# Substitutions in a minibinder against a Caulobacterales SRPBCC protein

The target was an SRPBCC domain-containing protein from Caulobacterales.

Target sequence: MATVQVSRLIPAQAADVWRTLTSREGMKAYMLGADVQTDWRVGGPITMRGEYDGKAFEDRGEVRSFEPQRCLSYTHRSSGAPGGEHLVTFELAPEEGGALVTVTQASADGAEHPSDTEHRAQYEKTWAMMLEGLEKAVVR

Starting binder sequence: SRELEEAVRPLILFYIDHGQSKYDIMFLIKMMRRLSARADPEKIRVFIEYLESKYRAVNASPDPDSPANRELKRLIQNVLDVLRRMQ

Structure prediction before any mutation:
Amino acid sequence: MATVQVSRLIPAQAADVWRTLTSREGMKAYMLGADVQTDWRVGGPITMRGEYDGKAFEDRGEVRSFEPQRCLSYTHRSSGAPGGEHLVTFELAPEEGGALVTVTQASADGAEHPSDTEHRAQYEKTWAMMLEGLEKAVVR
Amino acid sequence: SRELEEAVRPLILFYIDHGQSKYDIMFLIKMMRRLSARADPEKIRVFIEYLESKYRAVNASPDPDSPANRELKRLIQNVLDVLRRMQ
């Protein structure tokens, strides 16, 4: 199973972490200025647009769950050859000293894909960096 | 440093042109900007480990020597060469 799971304890209230995690400004702050657009409607779209050196790029997905201050998930199409669509899940748990944020990335179809196994460590490092950015955006 | 940016930029553009995920593209941009502003041994090591993992994944793919994969490996190696000199 090539499921990736990364956690970070963020020294902030769960509500503040959730607001940063789900707002357009918050997402832009930890996603290198990428413009994430969604109304967080289950079944609705989520798009992540960016630009580098005059070239635009876009990842697309669908919101699968949205439970305020507790959990959200969405699909995300990995465009790396070979590989498939991923299900990304964020979970928040209030803890002493802050909120524990856990991100889980799995294949959206539940199957194991060799590309995901091959890139597991890479995904772990990327999510760890994004969670670090989330903390910086929340704590300031 | 200018040398790091010159090595990483073509890899970022390759990722965009070949539909790499937003998260991979974002990681390259963030690491390039962070390390160009200030050399940080821990971040250099993290970036090297990421690139080495990517290189291995290309070699484990179904067609590791396709023209696109050969170019990807070349671009990764160029960045690795710069990073190793920065250590």

All structures were predicted, and every change in binding was estimated from them by a computational model rather than measured.

## 1. Ala60Tyr

Ala60Tyr, in the binder's third helix, ranked far worse than the starting design, which remained the running best. Alanine had made no consistent contact with the target, and with tyrosine the binder could not be placed reliably. The large ring may have lacked room near the target's Glu118, although no dependable structure supported that explanation.

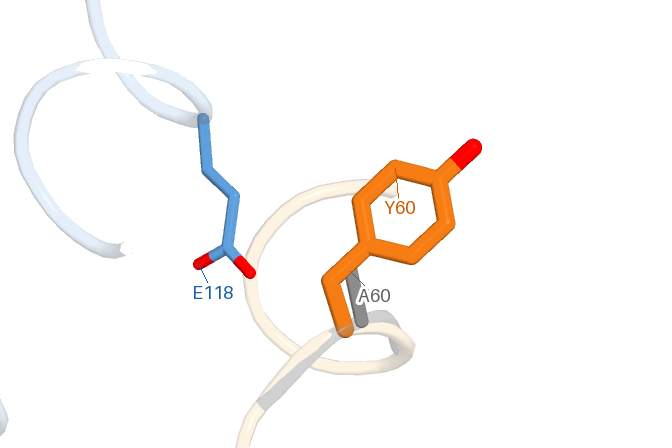
Ala60Tyr laid onto the earlier design's pose near target Glu118, with the old side chain gray, the new one orange and the target blue. Each close-up shows one of several predicted models, with close polar atoms joined by dashes; the text counts only contacts that most of the models share.

## 2. Val8Ala, Met26Leu and Lys30Met

Val8Ala in the first helix, with Met26Leu and Lys30Met in the second, scored above the starting design and became the running best. Neither residue at position 8 engaged the target steadily. Binder Met26 had rested against target Met31, Leu32 and Met130, whereas leucine met Leu32 and Phe57. At position 30, methionine kept lysine's contacts with target Leu32 and Met129. An uncharged chain plausibly suited those nonpolar neighbors better, but the gain could not be assigned to any one substitution.

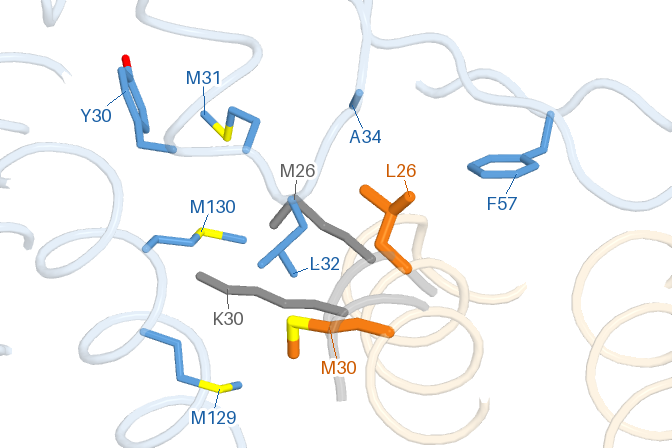
Met26Leu and Lys30Met among target Met31, Leu32, Phe57, Met129 and Met130.

## 3. Arg9Pro

With Arg9Pro in the first helix, the variant scored far below the running best and was discarded. Arginine had lain against target Tyr52 and formed a salt bridge with Asp53, while the proline variant gave no trustworthy binding arrangement. Proline lacks both the charge for that bridge and the amide hydrogen used in helical hydrogen bonds, so it may have disturbed the interface and helix together.

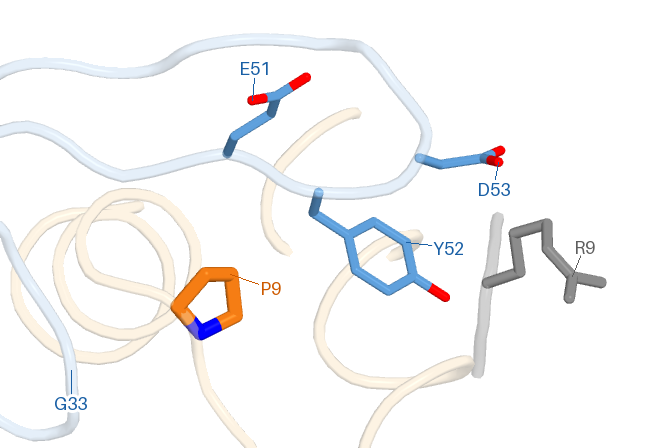
Arg9Pro laid onto the earlier design's pose, with target Gly33, Glu51, Tyr52 and Asp53.

## 4. Ala57Gly

Ala57Gly, in the third helix, ranked about level with the running best and was not kept. Alanine had only grazed target Glu118 and His119, and glycine made no lasting contact. The methyl group apparently contributed little.

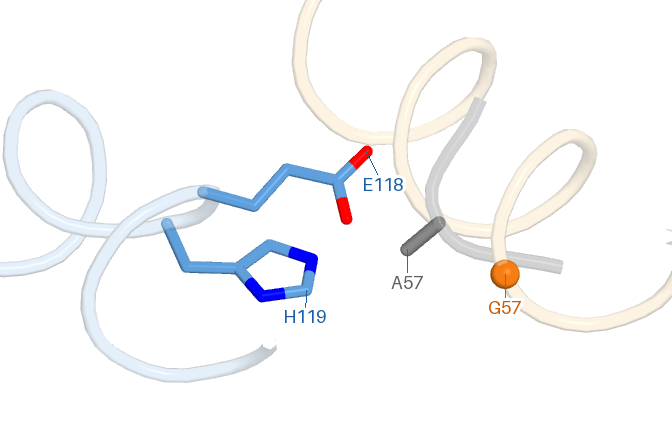
Ala57Gly beside target Glu118 and His119.

## 5. Ala57His

At the same position, Ala57His was expected to leave affinity essentially unchanged, so alanine stayed. Histidine replaced the glancing contacts by leaning on target Glu118 and hydrogen bonding to it. A polar group must give up bonds to water to make such an interaction, which may explain why it brought no clear benefit.

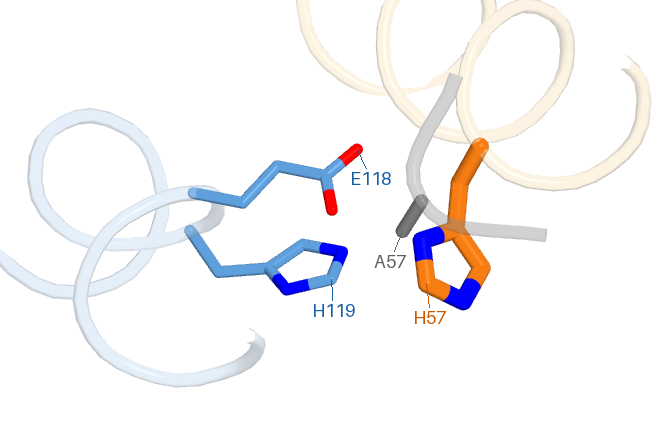
Ala57His beside target Glu118 and His119.

## 6. Lys22Ile

Lys22Ile, at the start of the second helix, ranked far better and became the running best. Lysine had contacted target Met48, Phe57 and Asp59, forming both a salt bridge and a backbone hydrogen bond with Asp59. Isoleucine gave up the salt bridge, kept the rest and also reached target Arg49. Nearby, binder Tyr23 gained contact with target Met48, and binder Leu26 with target Ala34.

A branched hydrocarbon probably fitted the methionine and phenylalanine surface without the cost of partly burying a charge. That advantage appeared to outweigh the lost ion pair.

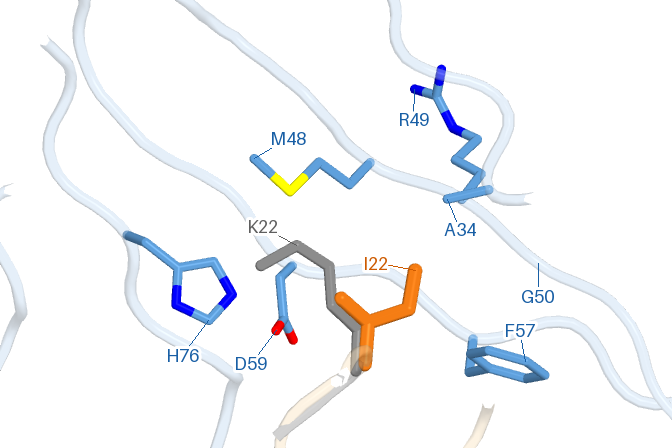
Lys22Ile among target Ala34, Met48, Arg49, Phe57 and Asp59.

## 7. Met32Trp

Met32Trp, in the second helix, was expected to reduce affinity and was dropped. Methionine had sat against target Tyr52, which tryptophan only brushed, and binder Tyr23 lost its contact with target Met48. The rigid indole seemed less able than a flexible chain to settle against the tyrosine, despite its greater surface.

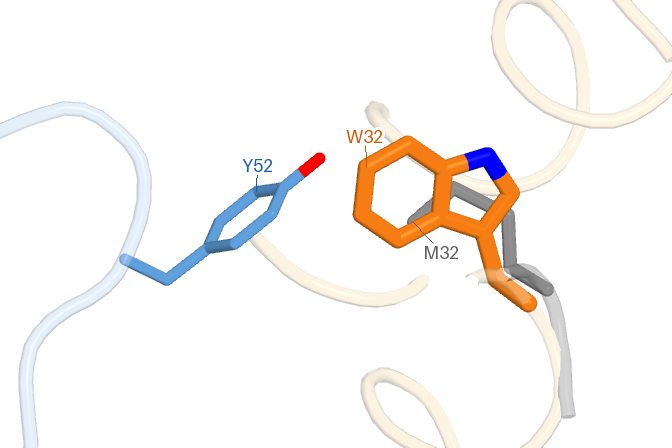
Met32Trp next to target Tyr52.

## 8. Leu26Trp

The variant carrying Leu26Trp scored below the running best, which kept its leucine. Both side chains contacted target Leu32, Ala34 and Phe57, so the contacts alone did not explain the decline. Tryptophan may have been too bulky for this central site.

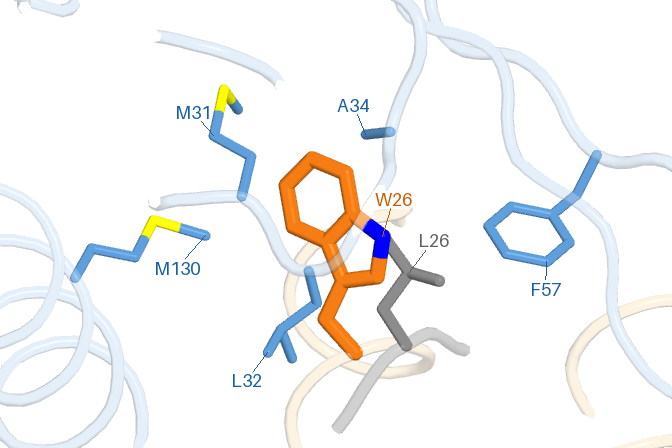
Leu26Trp among target Met31, Leu32, Ala34, Phe57 and Met130.

## 9. Met30Tyr

Met30Tyr scored on a par with the running best and was not adopted. Tyrosine lay against target Leu32 and Met129, just as methionine had. This patch appeared to accept an aromatic ring as readily as a flexible nonpolar chain.

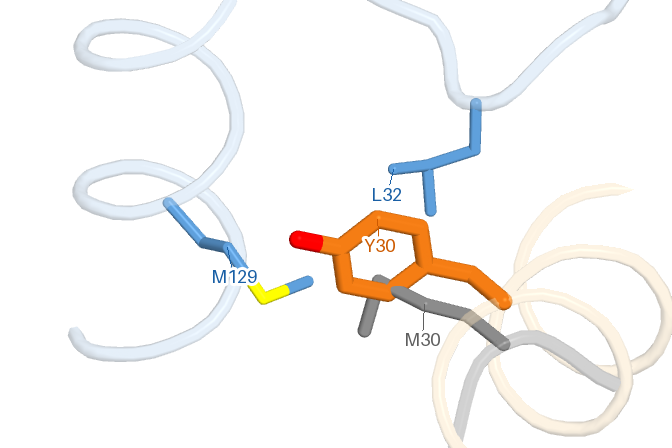
Met30Tyr with target Leu32 and Met129.

## 10. Gly19Ile

In the loop between the first two helices, Gly19Ile ranked worse and was set aside. Glycine had no stable target contact in the running best. Isoleucine skimmed target Ser79, Gly80 and Ala81, while binder Ile22 lost touch with target Arg49. Glycine permits backbone angles that are difficult for a β-branched residue, so the substitution may have strained the turn leading into the second helix.

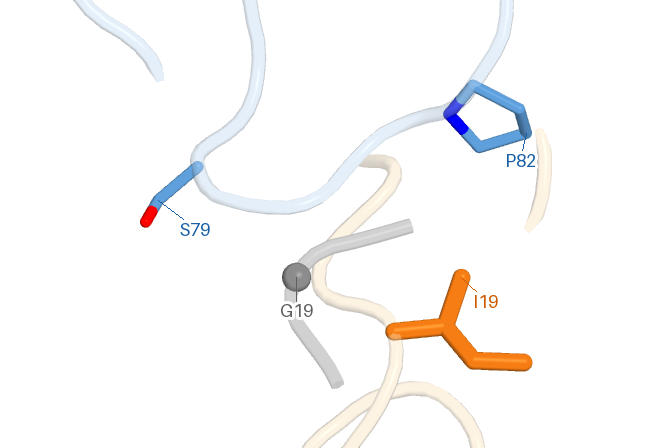
Gly19Ile near target Ser79 and Pro82.

## 11. Ala39Asp

Ala39Asp, in the loop after the second helix, left the ranking much as it was and was not carried forward. Neither residue made persistent contact with the target, and the added charge presumably faced solvent.

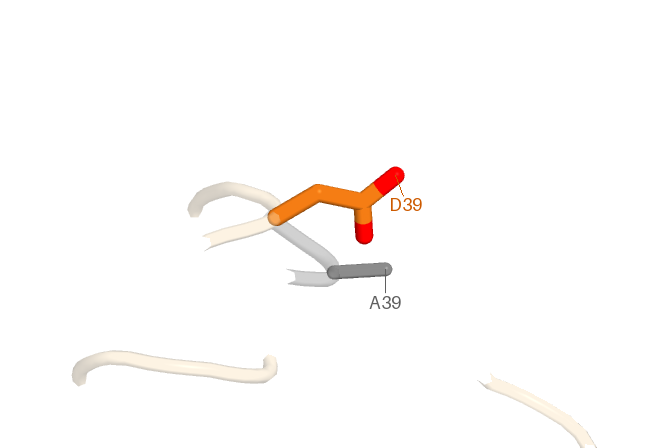
Ala39Asp, with no target residue close enough to be drawn.

## 12. Ile16Tyr

Ile16Tyr, in the first helix, scored below the running best and was rejected. Isoleucine had touched target Tyr52, Lys55 and Phe57, whereas tyrosine kept only Lys55 and Phe57. The salt bridges from binder Arg9 to target Asp53 and from binder Asp17 to target Lys55 also disappeared. The longer side chain may have nudged the helix out of position, spreading the effect beyond the substituted site.

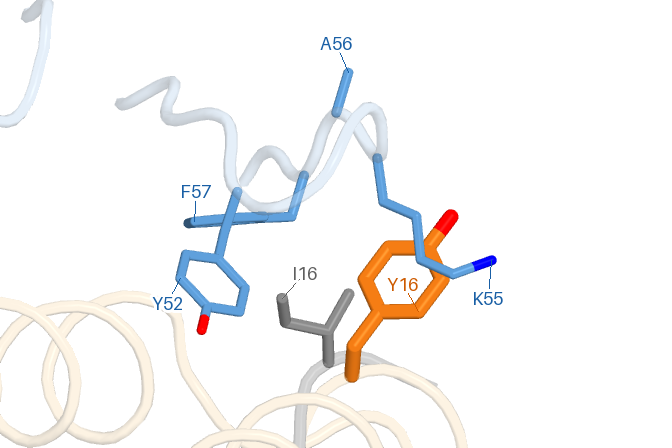
Ile16Tyr alongside target Tyr52, Lys55, Ala56 and Phe57.

## 13. Lys54Ala

Lys54Ala, in the third helix, was expected to enhance affinity, and this variant became the running best. Lysine had rested on target His119 and hydrogen bonded to it, while alanine made only faint contact with target Gln122. Elsewhere, binder Gly19 gained a hydrogen bond between its backbone and that of target Gly80, and binder Leu26 exchanged target Ala34 for Met31 and Met130. Trimming the long side chain possibly let the binder seat better at those other sites.

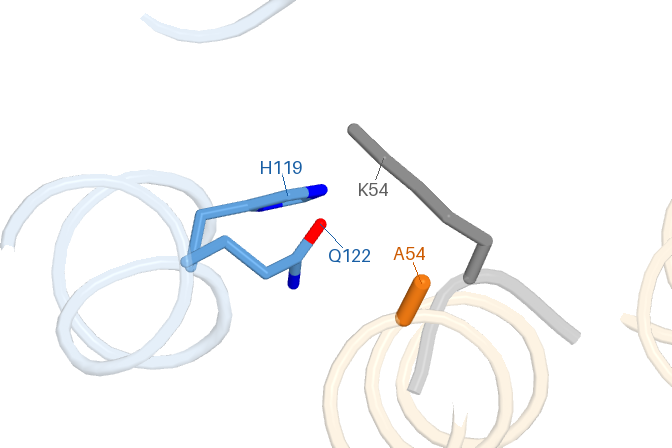
Lys54Ala near target His119 and Gln122.

## 14. Ile22Ala, Leu26Met and Ala54Val

Together, Ile22Ala, Leu26Met and Ala54Val ranked worse than the running best, and none was retained. Binder Ala22 kept most of isoleucine's contacts but lost target Arg49. Binder Met26 traded target Met31 and Met130 for Gly33, Ala34 and Met48, and binder Val54 leaned on target His119.

The binder also shifted, bringing its loop residues 19 to 21 against target Arg77. The backbone bond from binder Gly19 to target Gly80 broke, and binder Tyr23 lost both its contact with target Met48 and its hydrogen bond to Tyr74. The new interactions seemed a poor exchange, though no single substitution could be blamed.

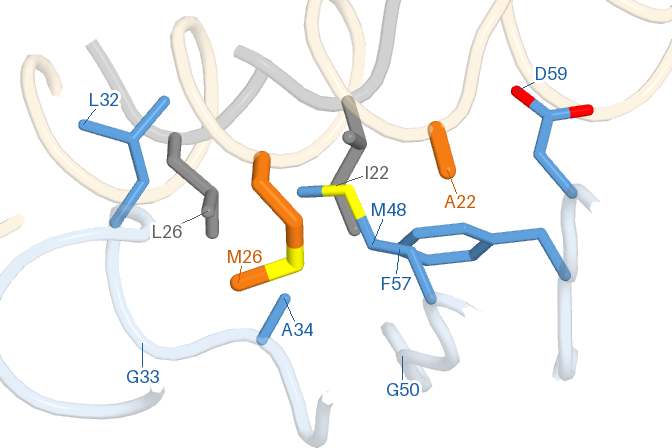
Leu26Met and Ile22Ala among target Leu32, Gly33, Ala34, Met48, Phe57 and Asp59.

## 15. Leu26Ile

Leu26Ile ranked about the same as the running best, so leucine remained. Isoleucine preserved the contacts with target Met31, Leu32 and Met130 but no longer reached Phe57. A nonpolar residue of the same size apparently served about as well without that contact.

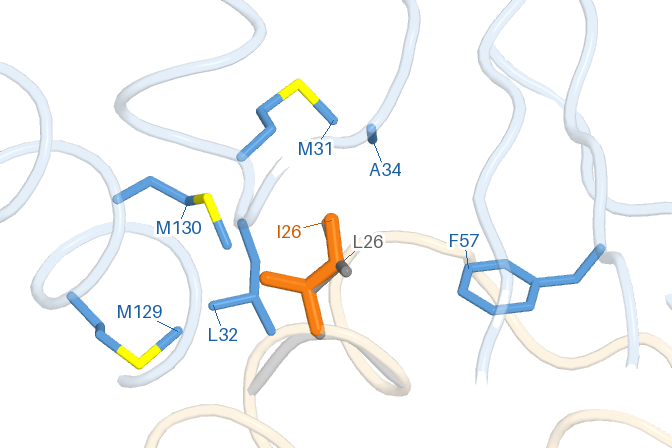
Leu26Ile among target Met31, Leu32, Phe57 and Met130.

## 16. His18Leu, Leu26Glu and Met30Phe

The combination of His18Leu, Leu26Glu and Met30Phe scored roughly even with the running best and did not replace it. At the end of the first helix, Leu18 only brushed target Gly80, as histidine had. Binder Glu26 kept target Leu32 and Phe57 but exchanged Met31 and Met130 for Ala34, while binder Phe30 retained target Leu32 and Met129.

Elsewhere, binder Leu13 gained target Lys55, binder Ile22 gained target Ala34, and binder Phe27 moved from target Lys125 to Leu32. Binder Arg34 also no longer lay near the like charge of target Lys136. These adjustments may have offset a cost of placing glutamate among nonpolar residues, but the individual effects were not separated.

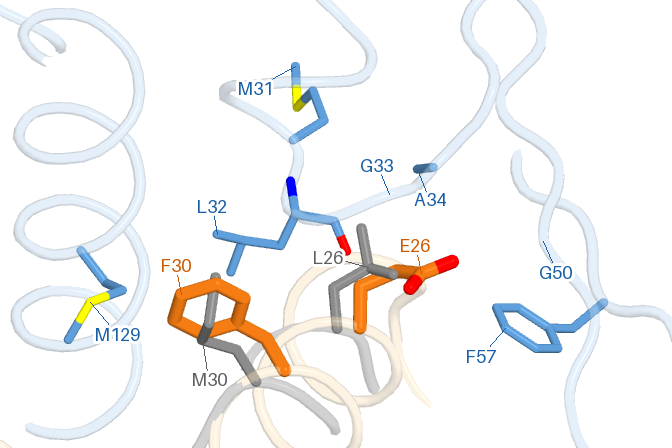
Leu26Glu and Met30Phe with target Met31, Leu32, Ala34, Phe57 and Met129.

## 17. His18Leu, Ile22Gln and Leu26Pro

The variant combining His18Leu, Ile22Gln and Leu26Pro ranked far worse than the running best and was discarded. Position 18 still only grazed target Gly80. Binder Gln22 lost target Arg49 and Phe57 while adding hydrogen bonds to His76 and Ser78, and binder Pro26 lost target Met31 and Met130. Binder Leu13 gained target Lys55, and binder Phe27 lost target Lys125. Proline within the second helix and a polar group at position 22 were both plausible causes, but their effects could not be told apart.

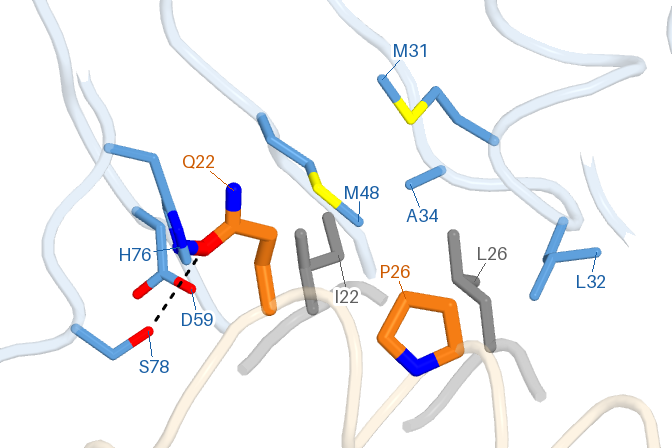
Ile22Gln and Leu26Pro among target Met31, Leu32, Met48, Asp59, His76 and Ser78.

## The final design and what the predictions favored

The best design overall was variant 13, which carried Val8Ala, Lys22Ile, Met26Leu, Lys30Met and Lys54Ala. It ranked far better than the starting design, and its interface was predicted with confidence.

Final binder sequence: SRELEEAARPLILFYIDHGQSIYDILFLIMMMRRLSARADPEKIRVFIEYLESAYRAVNASPDPDSPANRELKRLIQNVLDVLRRMQ

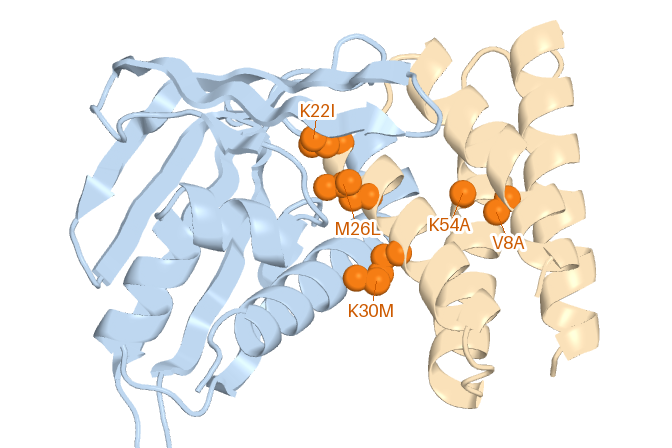
The whole final complex, with the target pale blue, the binder pale orange and the side chains that differ from the start as orange spheres.

The predictions favored a largely nonpolar face on the binder's second helix. Isoleucine at position 22, against target Met48 and Phe57, gave the clearest gain from a single substitution. Leucine or isoleucine suited position 26 beside target Met31, Leu32 and Met130, although glutamate was tolerated in one combination. Position 30 accepted methionine or an aromatic ring over target Leu32 and Met129. Binder Tyr23, never itself varied, nestled among target Met31, Met48, His76, Trp127 and Met130 and hydrogen bonded to Tyr74.

On the first helix, binder Arg9, Ile12, Leu13 and Ile16 covered target Tyr52, and binder Asp17 paired with target Lys55. Further salt bridges, not tested by substitution, joined binder Arg34 and Lys43 to target Glu132, and binder Glu49 to target Lys125. Small residues were preferred at binder positions 19 and 54, where glycine outranked isoleucine and alanine outranked lysine. The substitutions at 39 and 57 mattered little.

The predictions argued against proline in the contacting helices, tryptophan at binder positions 26 and 32, and tyrosine at 16 and 60. Overall, they favored well-fitted nonpolar side chains of moderate size over extra bulk or extra polar bonds.